Client: My target is elongation factor 1-beta from TACK group archaea, possibly a single domain of it. This is its sequence: MALINIIYKIMPSEPGEELASKIVSSIRDRVKSLNATLRDYKIEPLAFGLYTIKVLFTVPEEDDNVIDSLEDILRNTSGVSSIEVVGMTRL

The starting design is a 90-residue minibinder: NNFKLQILSKNGGEPIEDLDEKLRKIGKELAGKEVILKYSLMKEGKSNIIIIIIEDENGDLPIRWYEFKKSELEEVLPQIRDFFLEVINQ

Predicted structure:
């Protein structure tokens, strides 16, 4: 089964590193039932107390339902303003 | 040493002179067995993101990524070297 790696950029709705950390924790809990693996994350300052979150996920390439479900979870996690795919690579 | 560098993608990344040569140097100096370093390069705002995947005989595919501006390459390369060492030393 082929796997892909996707980096998402997540913008929190409010400033503060604590909110960004809570978002990551919530995402980790909410994706447990998906066939998707959170490989790592980074929380980086952007400006004016805002932080960006980048998350790296490994998902099955041929399972569009997993990717759609993952992105829905990311978008609908409390404190998330928006998400964007930064990029993806196979293997 | 059977080190191989595999380029998965360079779409969107800024051209980086000597990147492949510097990555090959890391692998050739450190690999004691068959190891493939795979990378993708992409652009994020004013920075590059490099995704590094290391494949060895064990089948696990350790992965890390690094975000850096072009002027910061020399700061990132030691981090990639340390990652490679972590993987091969287990």
């Amino acid at each position: 089964m082929a796997l892909i790696n996707i980096i998402y950029k997540i913008m929190p709705s409010e400033p503060g590193e604590e909110l960004a950390s809570k978002i990551v924790s919530s995402i980790r809990d909410r994706v447990k039932s998906l066939n998707a693996t959170l490989r790592d994350y980074k929380i980086e300052p952007l400006a004016f107390g805002l932080y960006t979150i980048k998350v790296l996920f490994t998902v099955p390439e041929e399972d569009d339902n997993v990717i759609d479900s993952l992105e829905d979870i990311l978008r609908n996690t409390s404190g998330v303003s928006s998400i964007e795919v930064v990029g993806m690579t196979r293997l | 040493n059977n080190f191989k560098l595999q380029i998965l993608s360079k779409n969107g990344g800024e051209p980086i002179e000597d990147l492949d040569e510097k990555l090959r140097k890391i692998g050739k100096e450190l690999a004691g067995k068959e190891v493939i370093l795979k990378y993708s390069l992409m652009k994020e705002g004013k920075s590059n993101i490099i995704i590094i995947i290391i494949e060895d005989e064990n089948g696990d595919l350790p992965i890390r990524w690094y975000e850096f501006k072009k002027s910061e390459l020399e700061e990132v390369l030691p981090q990639i070297r340390d990652f490679f060492l972590e993987v091969i030393n287990q």

Where does it sit on the target?

Consultant: On a face made of beta strands. There the target presents hydrophobic I7, L56 and V86, polar N5 and T89, and charged residues including K9, R39, D40, K42, E44 and K54. The binder meets them mainly with its second, third and fourth strands. All the structures and outcomes I describe come from computation, not from experiment.

Client: What does L61Q/E67K do to the binder?

Consultant: The mutant ranks lower than the start, which we keep. Binder Q61 retains the backbone hydrogen bond to target R39. Binder E67, though close to the target's acidic E44, forms a salt bridge with target K54, and lysine puts a like charge there instead. That reversal is the likely cost, although the substitutions come together.

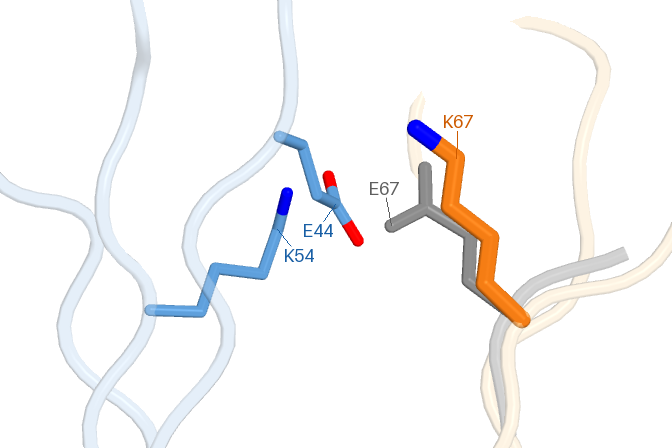
E67K beside target E44 and K54, with the old side chain gray, the new one orange and target residues blue. Each close-up shows one of several predicted models, with close polar atoms joined by dashes; the text follows the consensus of the predictions, so the two can differ.

Client: How about I53Y/P62F?

Consultant: It ranks higher and becomes the best design so far. Binder I53 lies against target L91; tyrosine keeps that contact and adds hydrogen bonds to target N5 and T89. Binder P62 only grazes target R39, and F62 has no lasting contact, though replacing proline could help its strand. Neither substitution can take the credit alone.

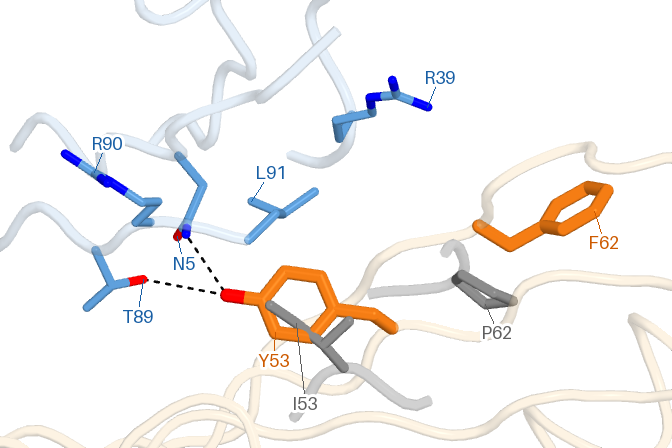
I53Y/P62F with target N5, R39, T89, R90 and L91.

Client: And W65F on top of that?

Consultant: This ranks higher again, so we carry it forward. Binder W65, in the fourth strand, rests against target I7, D40, Y41, K42, K54, V55 and L56. Phenylalanine keeps all but V55, and its backbone hydrogen-bonds to target D40 as well as K42. The smaller ring may let the binder's strand settle more closely against the target's.

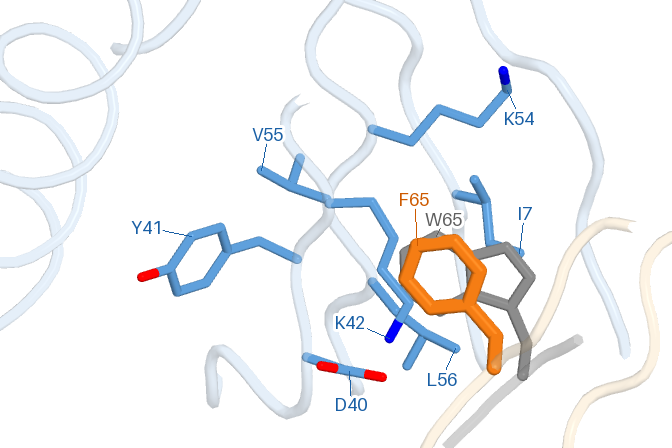
W65F amid target I7, D40, Y41, K42, K54, V55 and L56.

Client: What happens with F62D?

Consultant: The ranking hardly moves, and F62 stays. Neither side chain holds a contact with the target, so an aromatic ring seems unnecessary at this binder position.

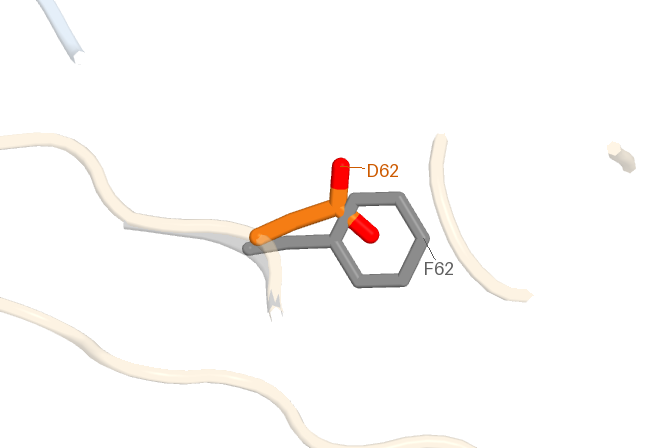
F62D, with no target residue near enough to show.

Client: What about I49L/I51S, in the third strand?

Consultant: It ranks about level with the best design so far and is not adopted. Binder L49 leans on target I7 and K54, which isoleucine only brushes. Meanwhile, serine at 51 gives up most of isoleucine's packing against target I7 and L56. The gain and loss may cancel.

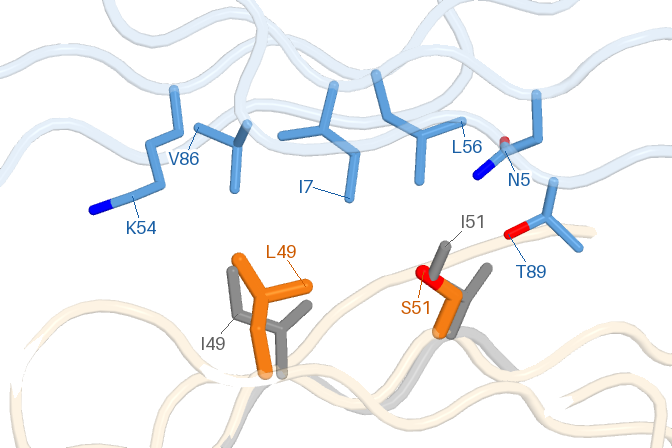
I49L/I51S near target N5, I7, K54, L56, V86 and T89.

Client: Does M42I make a difference?

Consultant: No appreciable one, so methionine remains. In the second strand, binder M42 touches target I7 and G87, while isoleucine touches G87 and T89. Either hydrophobic side chain seems to cover this patch adequately. Binder E44 also loses its salt bridge to target K9, with no evident net cost.

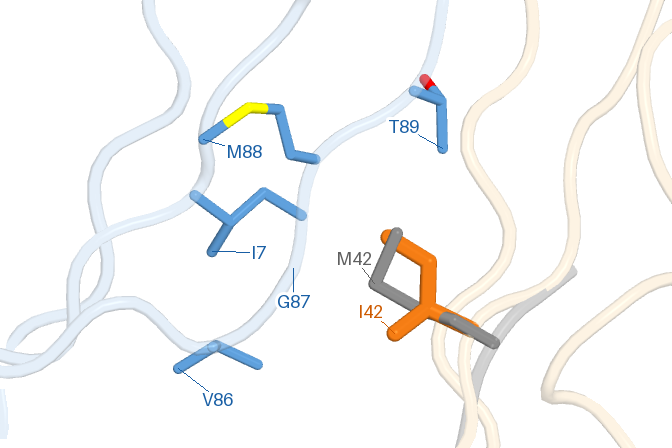
M42I with target I7, V86, G87, M88 and T89.

Client: How does E44S/F65E fare?

Consultant: It ranks far lower and is dropped. The mutant has no reliably predicted placement, so I can only describe what is removed: binder E44's salt bridges to target K9 and K54, and the F65 ring. Glutamate would be a poor partner for target I7 and L56, but this pair cannot separate the causes.

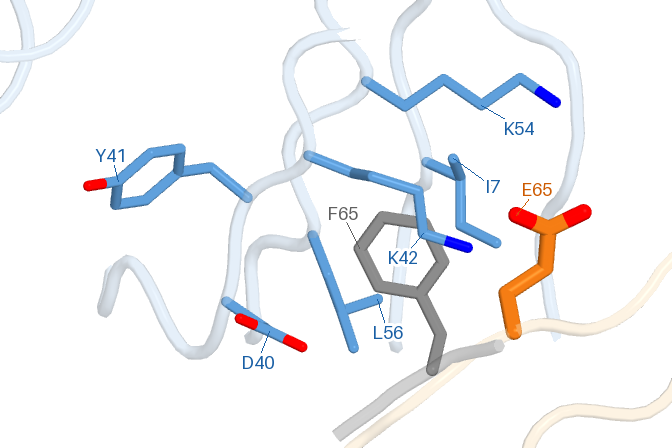
F65E with target I7, D40, Y41, K42, K54 and L56.

Client: Suppose the substitution is F65L?

Consultant: That ranks lower, and we keep phenylalanine. Leucine preserves the backbone hydrogen bonds and still touches target I7 and D40, but loses packing against Y41, K42, K54 and L56. Binder L61's backbone bond to target R39 goes too. Being hydrophobic is apparently not enough; the patch seems to need a ring's broad surface.

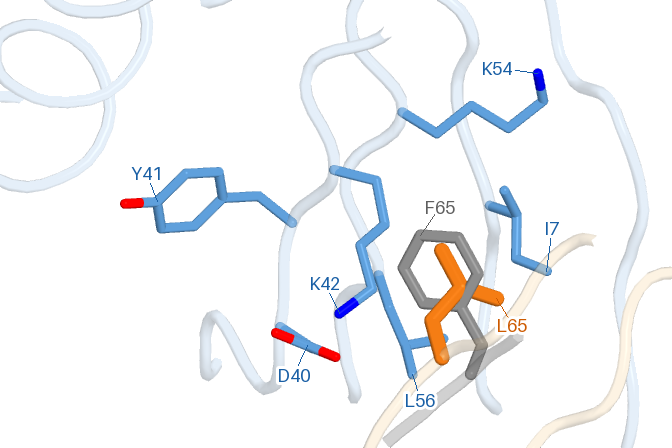
F65L among target I7, D40, Y41, K42, K54 and L56.

Client: What comes of Y53T?

Consultant: It ranks higher, giving a new best design so far. Binder Y53's hydrogen bonds to target N5 and T89 disappear, along with its contact with L91, and threonine makes no stable replacement. Binder I51 does gain contact with target N5. The contacts don't readily explain the improvement; threonine's preference for strands may contribute.

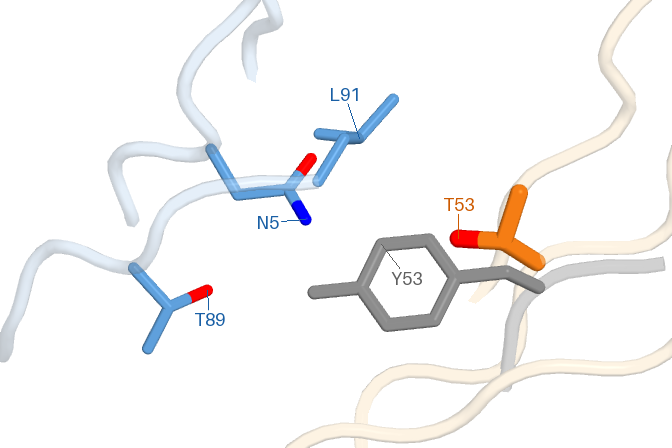
Y53T beside target N5, T89 and L91.

Client: And M42T/R64Y from there?

Consultant: This mutant ranks far lower, so neither substitution is kept. Binder M42 covers target G87, whereas the shorter, more polar threonine only skims V86 and G87. At binder position 64, both side chains lie against target D40, but tyrosine lacks arginine's complementary charge. Either change could be responsible, or both.

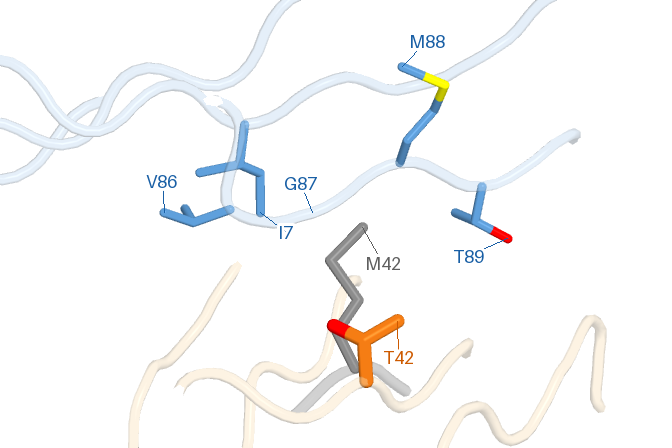
M42T near target I7, V86, G87, M88 and T89.

Client: What about R64Y/F65Y?

Consultant: It ranks lower and is set aside. Binder Y64 again touches target D40 without offering a positive charge. Binder Y65 keeps the backbone hydrogen bonds and most of phenylalanine's packing, but loses target Y41 and K54. The pair alone doesn't tell us which matters.

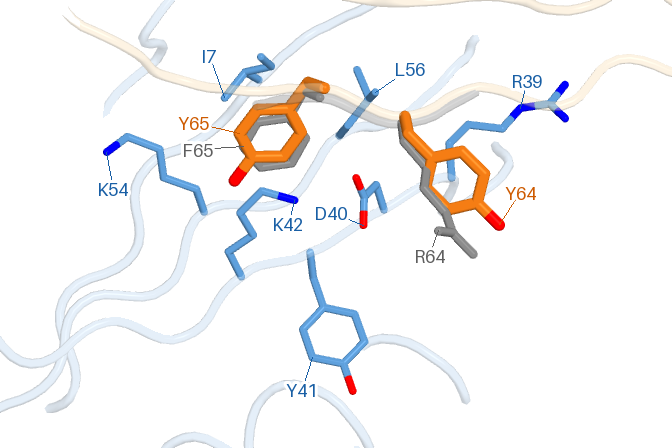
R64Y/F65Y with target I7, R39, D40, Y41, K42, K54 and L56.

Client: How does I51M compare?

Consultant: Its rank is essentially unchanged, and isoleucine stays. Both binder side chains nestle against target N5, I7 and L56, suggesting that this spot accepts a branched or a flexible hydrophobic residue equally well.

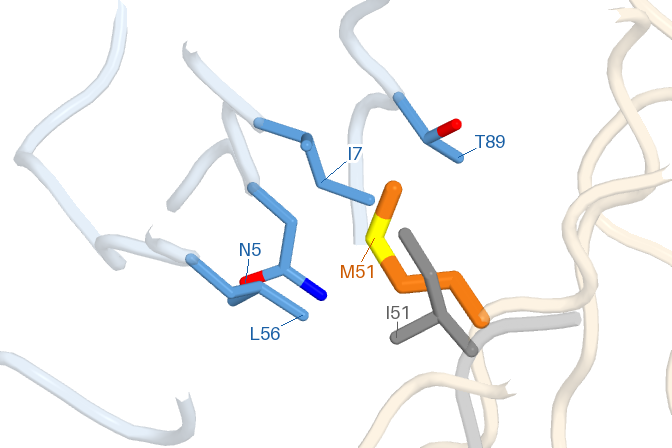
I51M against target N5, I7, L56 and T89.

Client: And F65Y by itself?

Consultant: It ties with the best design so far, which keeps F65. Tyrosine again loses target Y41 and K54, but holds I7, D40, K42 and L56 and the backbone bonds. The hydroxyl seems tolerated, which points to R64Y as the likely liability when the two are combined.

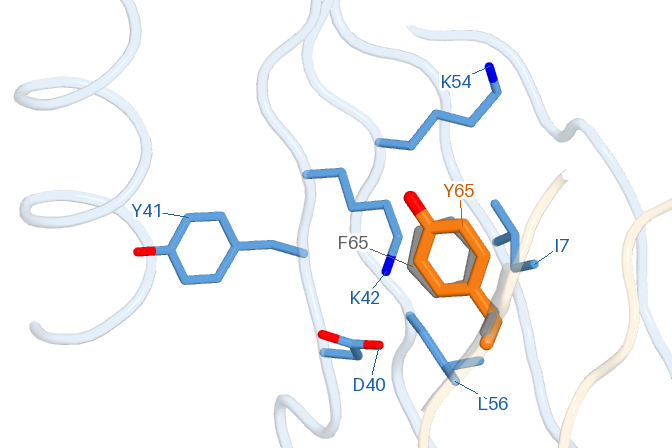
F65Y surrounded by target I7, D40, Y41, K42, K54 and L56.

Client: What does I63E do?

Consultant: It ranks much the same and isn't taken up. Binder I63 lies along target R39. Glutamate keeps that contact, adds a salt bridge to it, and hydrogen-bonds to target N5 and T58. The cost of stripping water from a charged group may offset those gains.

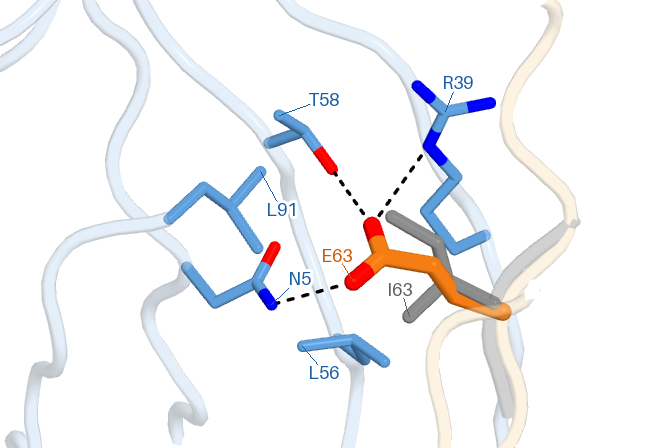
I63E with target N5, R39, L56, T58 and L91.

Client: How about E67D?

Consultant: No real shift in rank, so glutamate remains. The shorter aspartate still forms the salt bridge to target K54 and still sits near target E44. Together with the earlier lysine mutant, this suggests charge matters more than length at binder position 67.

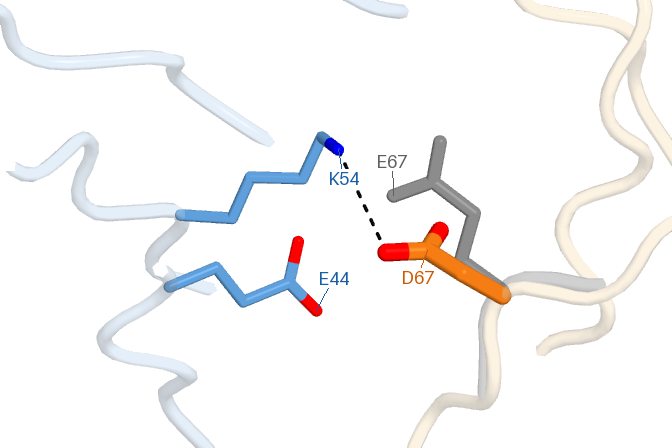
E67D beside target E44 and K54.

Client: What happens with G13L/E44S?

Consultant: The mutant ranks about even, and we leave both out. Binder position 13, in a loop, makes no persistent contact with either residue. Serine at binder 44 loses the salt bridges to target K9 and K54 and most contact with V86, but also ends a like-charge encounter with target E84. Small new contacts elsewhere may compensate. This makes F65E the likelier cause of the steep fall with E44S/F65E.

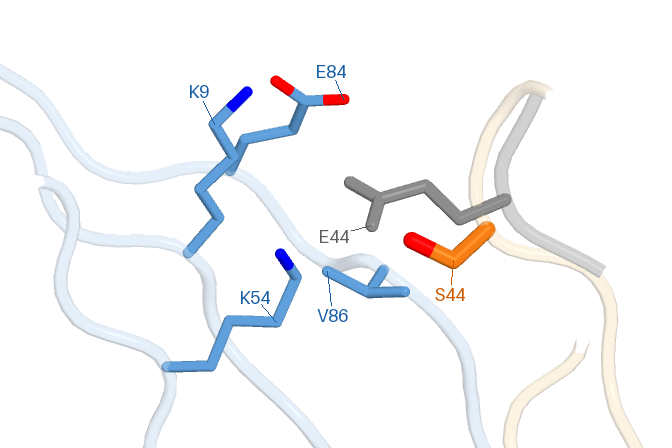
E44S near target K9, K54, E84 and V86.

Client: And I63W/F65E?

Consultant: It ranks far lower and is discarded. No dependable bound arrangement is predicted, so the new contacts are unknown. Binder I63's contact with target R39 and F65's broad packing are both at stake. Tryptophan's bulk may contribute, but F65E is common to both mutants that lose a clear placement.

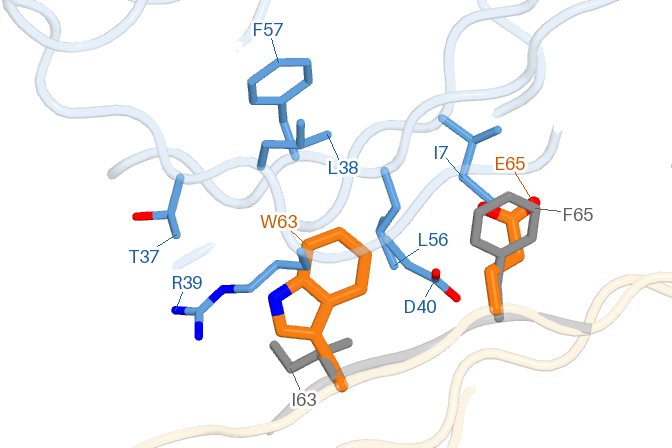
I63W/F65E laid onto the earlier design's pose, with target I7, T37, L38, R39, D40, L56 and F57.

Client: What about K10M?

Consultant: The rank holds steady, and lysine stays. Neither residue at this position in the binder's first strand engages the target consistently, which fits the lack of effect.

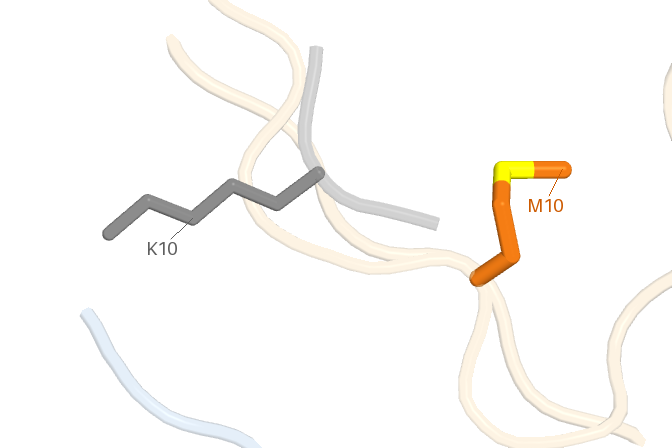
K10M, with the old binder laid onto the new pose and no target residue close enough to show.

Client: Which design is best overall?

Consultant: The one carrying I53T/P62F/W65F. It ranks far higher than the start, and its interface is predicted with confidence. Its sequence is: NNFKLQILSKNGGEPIEDLDEKLRKIGKELAGKEVILKYSLMKEGKSNIIIITIEDENGDLFIRFYEFKKSELEEVLPQIRDFFLEVINQ

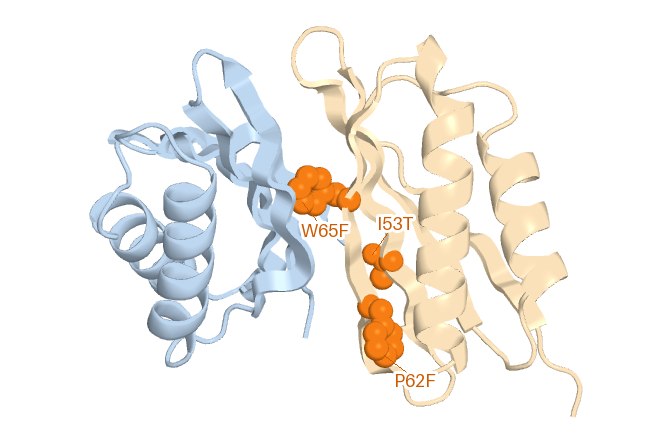
The final complex, with the target pale blue, the binder pale orange and side chains that differ from the start as orange spheres.

Client: So what does this target want from a binder?

Consultant: The predictions favor a binder strand that hydrogen-bonds through its backbone, at positions 61 and 65, to target R39, D40 and K42. Position 65 is the anchor and wants a six-membered aromatic ring over target I7 and L56. Phenylalanine and tyrosine serve about equally, while tryptophan and leucine rank lower.

Around it, they favor keeping arginine at binder 64 beside target D40, an acidic residue at 67 facing target K54, and methionine or isoleucine at 42 over target G87. Those preferences rest partly on paired substitutions. Binder 51 takes isoleucine or methionine against target I7 and L56, and 53 does better with threonine than tyrosine. Binder 44 and 63 are more forgiving, and extra hydrogen bonds or salt bridges don't guarantee a higher rank.

Above all, the predictions argue against glutamate at binder 65. They also caution, less firmly, against tyrosine at 64, threonine at 42 and a positive charge at 67.